Mutating a nanobody against a Bacteroidota N-terminal domain-containing protein

The target was an N-terminal domain-containing protein from Bacteroidota, possibly a single domain of it.

Target sequence: MKKYDPERHRQRLSDLMAQSNKVAQLVKEGTFNTINEALIECIYKADGHNEFYSFNEWKKRGARVKKGSEAFCLWGQPIPRTVKRENGEEDEKDFFPMAYVFSNLQVVTEDTK

Starting nanobody, numbered sequentially rather than by an antibody scheme: QVQLVESGGGLVQAGGSLRLSCAASGYTSSIYQMGWYRQAPGKERELVAGINTFIDRTYYADSVKGRFTISRDNAKNTVYLQMNSLKPEDTAVYYCAAKAINRVGKFYWGQGTQVTVSS

In silico complex, binder last:
Amino acid sequence: MKKYDPERHRQRLSDLMAQSNKVAQLVKEGTFNTINEALIECIYKADGHNEFYSFNEWKKRGARVKKGSEAFCLWGQPIPRTVKRENGEEDEKDFFPMAYVFSNLQVVTEDTK
Amino acid sequence: QVQLVESGGGLVQAGGSLRLSCAASGYTSSIYQMGWYRQAPGKERELVAGINTFIDRTYYADSVKGRFTISRDNAKNTVYLQMNSLKPEDTAVYYCAAKAINRVGKFYWGQGTQVTVSS
């Protein structure tokens, strides 16, 4: 795994947020059910990039991600976090981590059958 | 429905330039990608250049990088392909293509314009 780079991480998150804002109205009006669906269809699908799966999901499908491939960012499952308010009360808020996917053009099939 | 009309094709000597235009009409506010594909006789249609209208990101086939430039005029719903340093292998029918929200995942295609580059 590459060394963690906090500045790169912040940049990728900022890009994901900006792109999400550009498609948010399509989700609000019901064209897509989720921001992730809208990101894939409207932004990430370019000529030839048509399928997007996590590293592990590609492996289950008999493919391996090519070395050096740059992941596409999506929103991951929310993680509940407990935060304290100024008055000492506890509040629960969801945190949405980034999730990483790779396209059909970034993989090779391991099975030649 | 979205309709696409190409113009600007023709015959040009190797090393020359052409500028293709594609005017979109109909439900053009729903377009989220536009681009150019080309097809030479007996070959598969291939990407030349594209633009994503949400993030203004352009894409080029390796064979045309540095020679071709795609641009868009949002006010006129028109995309352009500036083709410089043309080679005989650029000879093909050039098609404008678009994706729109009213037919997610499917391309609308123009009728094509012939570009012929002679040696």

All structures and mutational effects came from computed models and their interface scores, and none was measured experimentally.

The first variant, V104N in CDR3, scored far below the starting sequence. V104 had rested against target F32 and E41, and with asparagine there no reliable complex was predicted. A polar amide was probably a poor substitute for a compact hydrocarbon beside the aromatic ring.

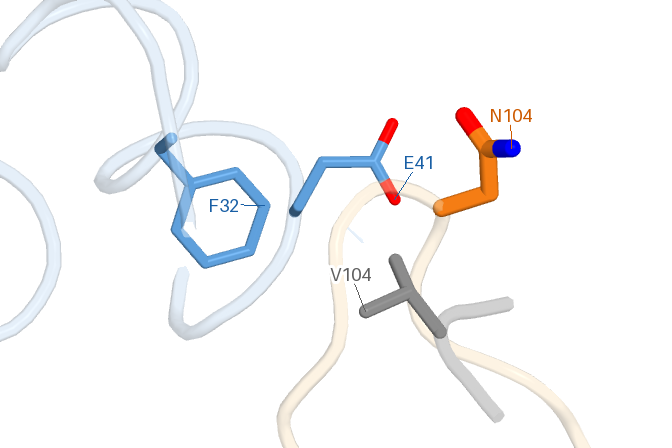
V104N beside target F32 and E41, with the old side chain in gray, the new one in orange and target residues in blue. Here and below, any dashes link polar atoms that lie close in one sampled model; the text counts only contacts that most of the models share.

N102D, also in CDR3, was superior by the score and became the parent sequence. The mutation added a negative charge with little change in shape. Neither residue made a persistent contact with the target, so the contacts did not explain the gain.

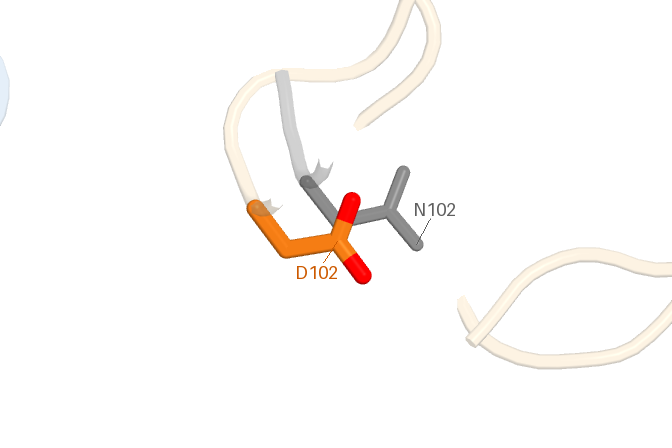
N102D, with no target residue near enough to be drawn.

F54M/G105E, in CDR2 and CDR3 respectively, was strongly disfavored by the calculation. F54 had lain against target K22, V23 and C42 and formed a backbone hydrogen bond to K22, while the backbone of G105 had bonded to target E41. The variant could not be placed with confidence. Loss of the ring or a new carboxylate near E41 could have been responsible, and the pair did not separate these effects.

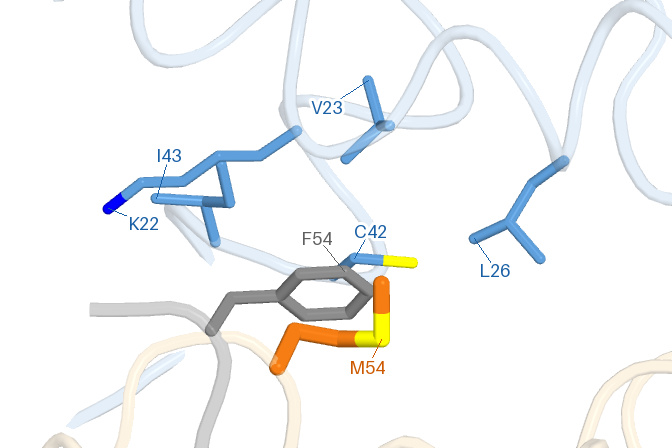
F54M with target K22, V23, L26, C42 and I43.

Y59D/K99G, again spanning CDR2 and CDR3, scored below the parent sequence. Y59 had contacted target A46 and D47, and K99 had formed a salt bridge with target E41. The nanobody now docked differently, with D59 against target P78 and G99 making no lasting contact. Placing an acid near D47 and removing the countercharge to E41 may both have destabilized the earlier arrangement.

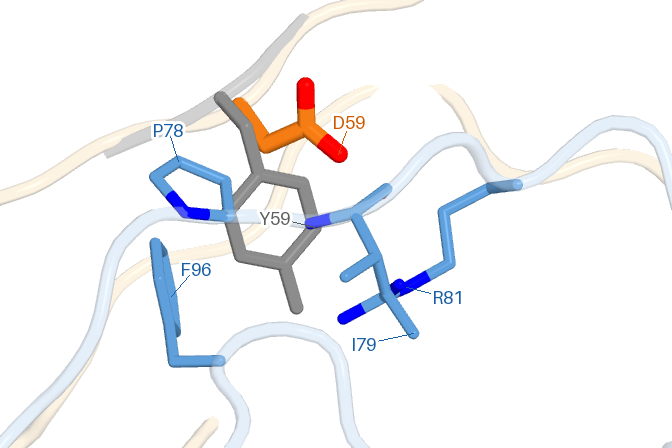
Y59D with target P78, I79, R81 and F96, the old binder superimposed on the new pose.

With G105L alone, the nanobody was much less likely to bind, by the model. The glycine backbone had hydrogen-bonded to target E41, but the leucine variant had no well-defined binding mode. Glycine permits close approach and unusual backbone angles, and a side chain could have interfered with either.

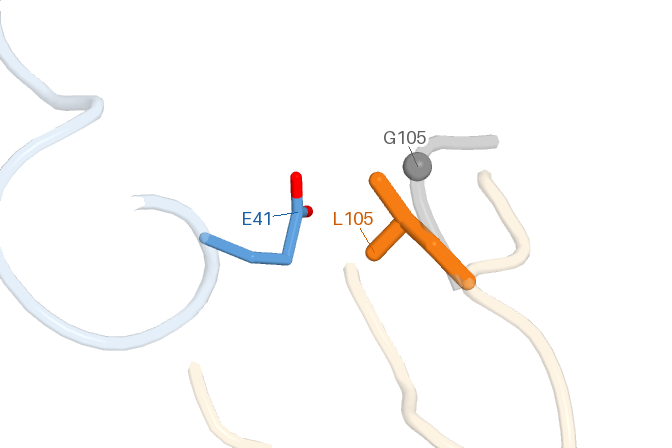
G105L near target E41, overlaid on the parent's pose.

The CDR1 mutation Y32I was far inferior by the score. Y32 of the nanobody had hydrogen-bonded to target E41 while lying against E41 and C42. Isoleucine offered neither a hydroxyl nor a flat ring, which may explain why no dependable complex emerged.

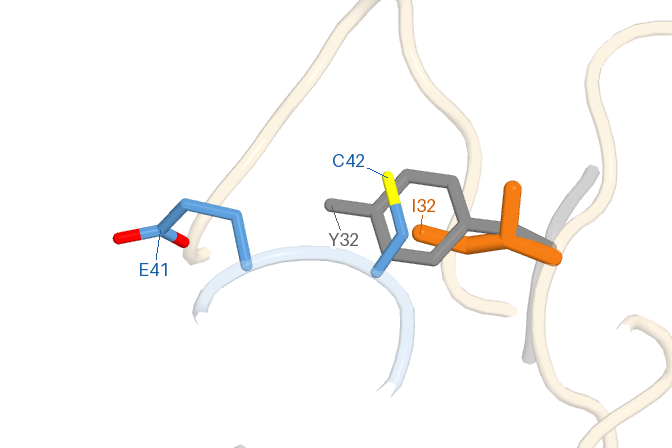
Y32I with target E41 and C42.

V104F scored far below the parent sequence. The contacts of valine with target F32 and E41 gave way to an uncertain placement of the whole nanobody. Since a larger hydrophobic residue had fared badly, as had the polar asparagine, the site seemed to require the size and shape of valine as well as its nonpolar character.

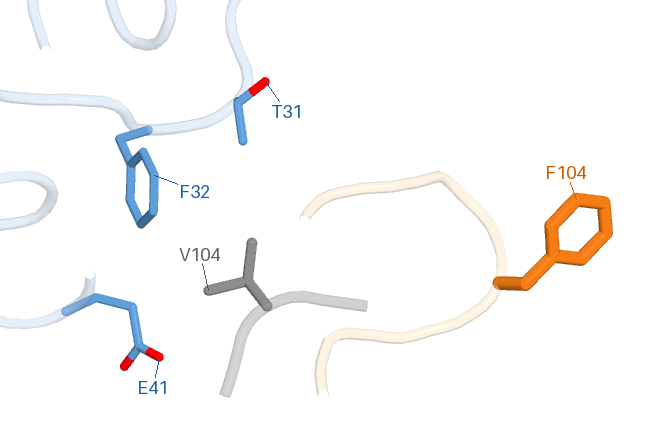
V104F with target T31, F32 and E41, overlaid on the parent's pose.

The calculation strongly disfavored Y32W. It produced no convincing complex to replace the one in which tyrosine met target E41 and C42. Tryptophan is aromatic and can donate a hydrogen bond, but its larger ring and differently placed donor presumably did not fit the same geometry.

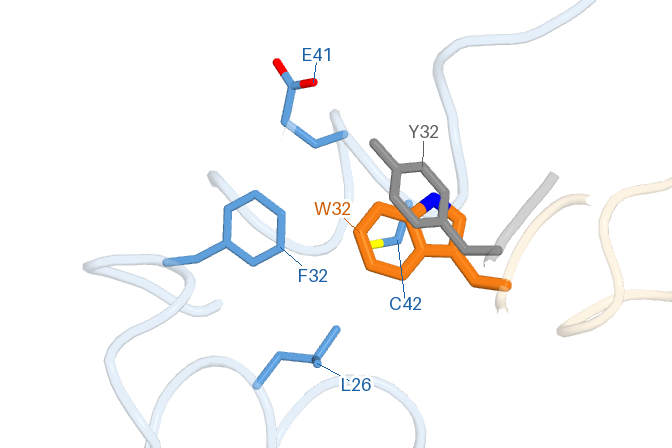
Y32W among target L26, F32, E41 and C42.

Q33R/G105E was much less likely to bind than the parent sequence, by the model. Q33 in CDR1 had hydrogen-bonded to the backbone of target K45, and G105 to target E41, whereas the variant found no settled orientation. Arginine may have been too long for the backbone contact, but G105E had already appeared in another poor variant, so the effect of Q33R itself remained unknown.

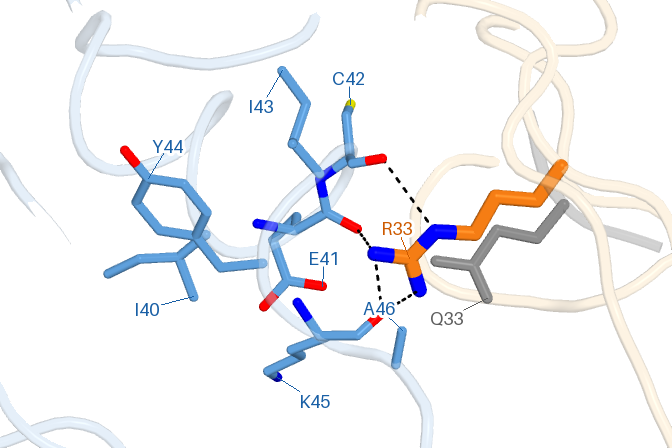
Q33R beside the target segment from I40 to A46.

Y32M was far inferior to the parent sequence by the score. No reliable interface was predicted. Methionine can adapt to many nonpolar surfaces, but its flexibility apparently could not make up for the tyrosine ring against target C42 and the hydrogen bond to target E41.

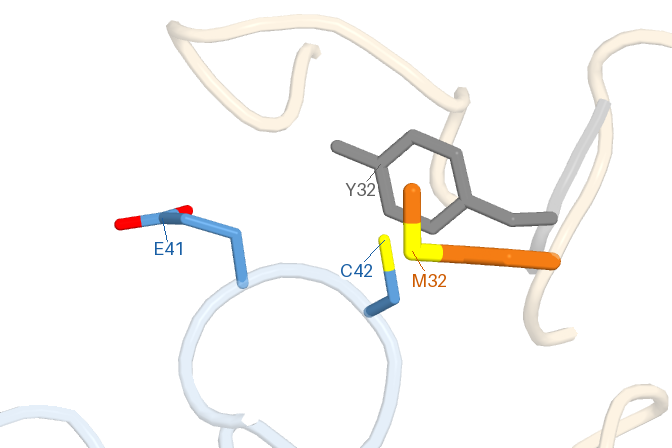
Y32M with target E41 and C42.

G105K was heavily disfavored by the calculation. A lysine might in principle have paired with target E41, the partner of the glycine backbone, yet the variant could not be docked with confidence. Complementary charge seemed not to offset the cost of a side chain here.

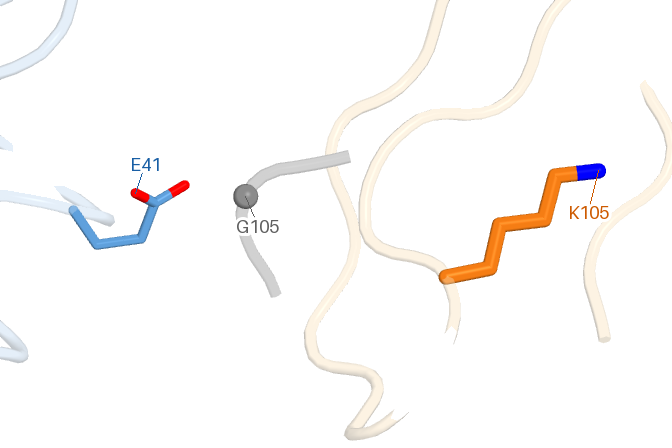
G105K near target E41, overlaid on the parent's pose.

G105A scored far below the parent sequence. Adding only a methyl group where the backbone met target E41 left the complex poorly defined. Together with the leucine and lysine variants, this suggested a need for glycine itself, whether for lack of room or for the conformation of the loop.

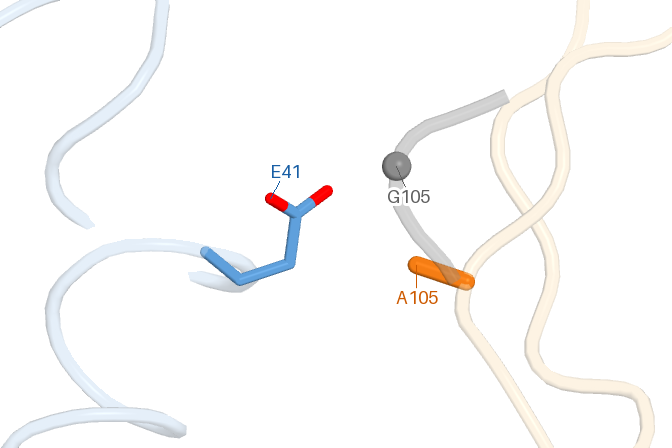
G105A near target E41, overlaid on the parent's pose.

By the model, Y59R made the nanobody much less likely to bind. Tyrosine had touched both A46 and D47 in a target loop. Arginine kept the contact with D47 and added a salt bridge to it, but lost A46. The ring's packing was probably worth more than the ion pair, since charged groups pay a price for giving up water.

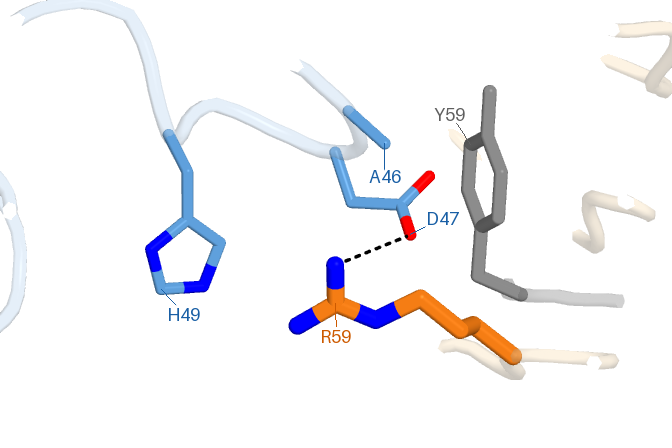
Y59R with target A46, D47 and H49.

Y32V/Y59F was far inferior by the score. Y32 had engaged target E41 and C42, and Y59 target A46 and D47, but the double mutant gave no trustworthy arrangement. The earlier results at position 32 made valine the likelier cause, and whether Y59 needed its hydroxyl was left unresolved.

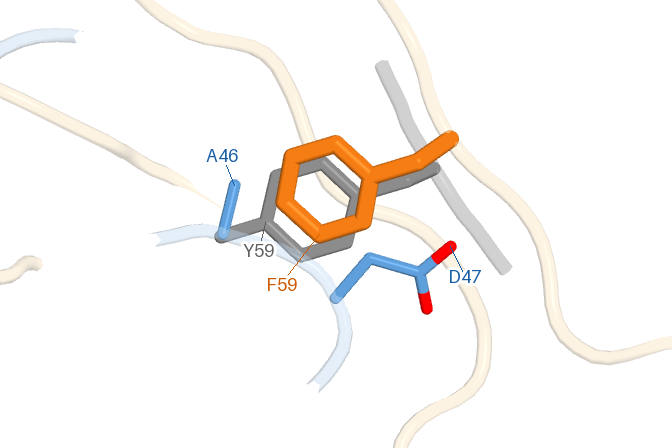
Y59F with target A46 and D47.

I101T in CDR3 was favored by the calculation and joined N102D in the parent sequence. Threonine, branched like isoleucine but smaller and more polar, preserved the contact with target L26, while F54 of the nanobody ceased to pack against target K22. A large hydrophobic group thus seemed unnecessary at position 101, although the contacts gave no clear reason for the improvement.

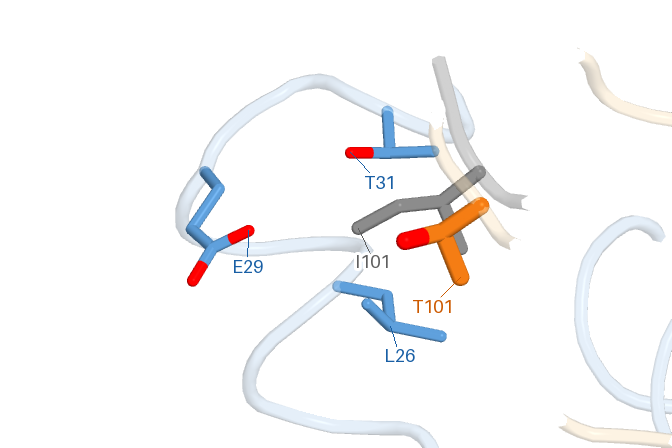
I101T with target L26, E29 and T31.

The CDR2 pair N52Q/F54L scored above this new parent sequence, and both mutations were carried forward. N52 had hydrogen-bonded to the backbone of target C42, whereas the longer Q52 bonded to the backbone of I43 and also touched A46. F54 had covered target V23, L26, C42 and I43, of which L54 retained only C42, and T101 gained a contact with target T31. The extra reach of glutamine may have suited the end of the target helix, where backbone carbonyls are often free to accept hydrogen bonds. Neither mutation was tested alone, however, so the gain belonged to the pair.

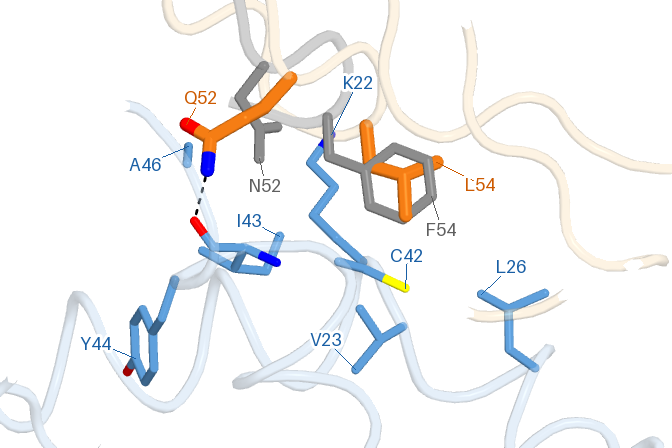
N52Q/F54L with target K22, V23, L26, C42, I43, Y44 and A46.

Y59H/G105K was strongly disfavored by the calculation relative to the updated parent sequence. In the parent, Y59 still lay against target A46 and D47 and G105 still bonded to target E41, but the variant had no reliable placement. G105K had been very damaging alone and could have accounted for the result, so little was learned about histidine.

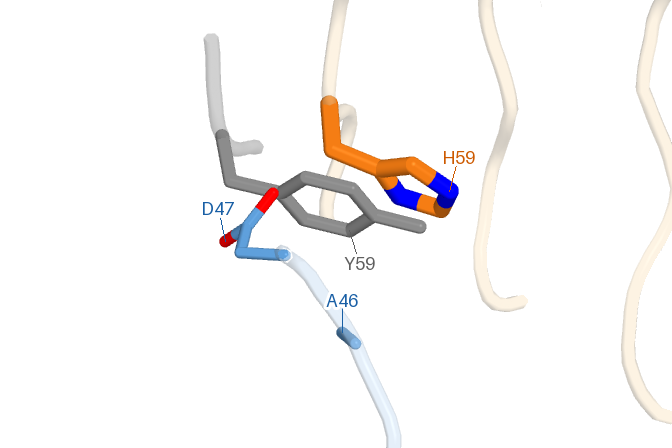
Y59H with target A46 and D47.

Y32L was inferior to the parent sequence by the score. Leucine kept the contact with target C42 but lost both the packing and the hydrogen bond with E41. The bond from G105 to E41 also disappeared, as did the contacts of L54 with target C42 and of T101 with target L26. A new contact from Q33 to target A46 and a hydrogen bond from K99 to the E41 backbone did not compensate. Tyrosine therefore appeared to help position the neighboring loops as well as engaging E41 itself.

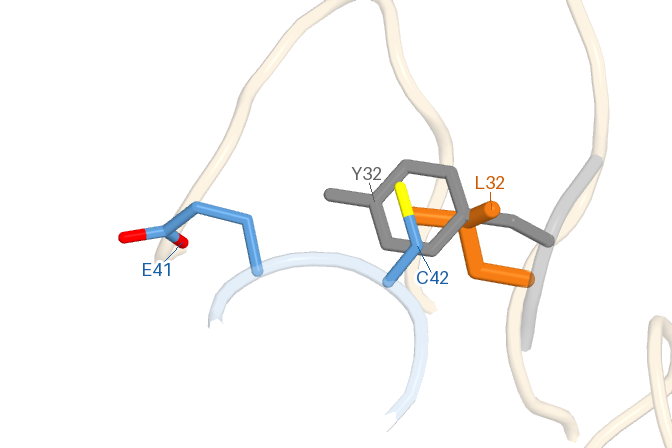
Y32L with target E41 and C42.

The best design overall carried N52Q/F54L/I101T/N102D. It scored far above the starting nanobody, and its interface was predicted with confidence.

Final sequence: QVQLVESGGGLVQAGGSLRLSCAASGYTSSIYQMGWYRQAPGKERELVAGIQTLIDRTYYADSVKGRFTISRDNAKNTVYLQMNSLKPEDTAVYYCAAKATDRVGKFYWGQGTQVTVSS

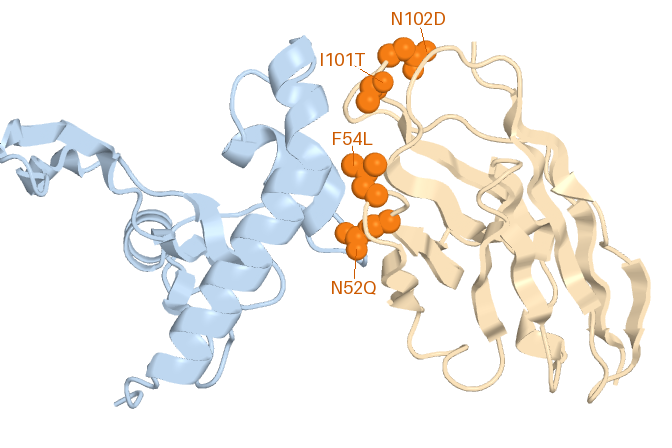
The final complex, with the target in pale blue, the nanobody in pale orange and the side chains that differ from the start as orange spheres.

The predictions favored a binder organized around target E41. Nanobody Y32 supplied a hydrogen bond to it and a ring against E41 and C42, K99 supplied a salt bridge, and G105 supplied a backbone hydrogen bond, while the compact, nonpolar V104 fitted against E41 and target F32. Every replacement tried at positions 32, 104 and 105 was disfavored. The case for lysine at 99 was less direct, because it was changed only together with Y59.

Around this center, the calculation favored glutamines at 33 and 52 for hydrogen bonds to the backbone of target K45 and I43, and tyrosine at 59 against A46 and D47. Aliphatic side chains met the target helices, L54 at C42 and I55 at K22 and I43, although Q52 and L54 were supported only as a pair. A small threonine at 101 sufficed against target L26 and T31, and aspartate was preferred to asparagine at 102 without any steady contact. The changes to avoid, by the model, were adding a side chain at 105, replacing the tyrosine at 32, making 104 polar or bulky, and trading the ring at 59 for a charge, even one that formed a salt bridge.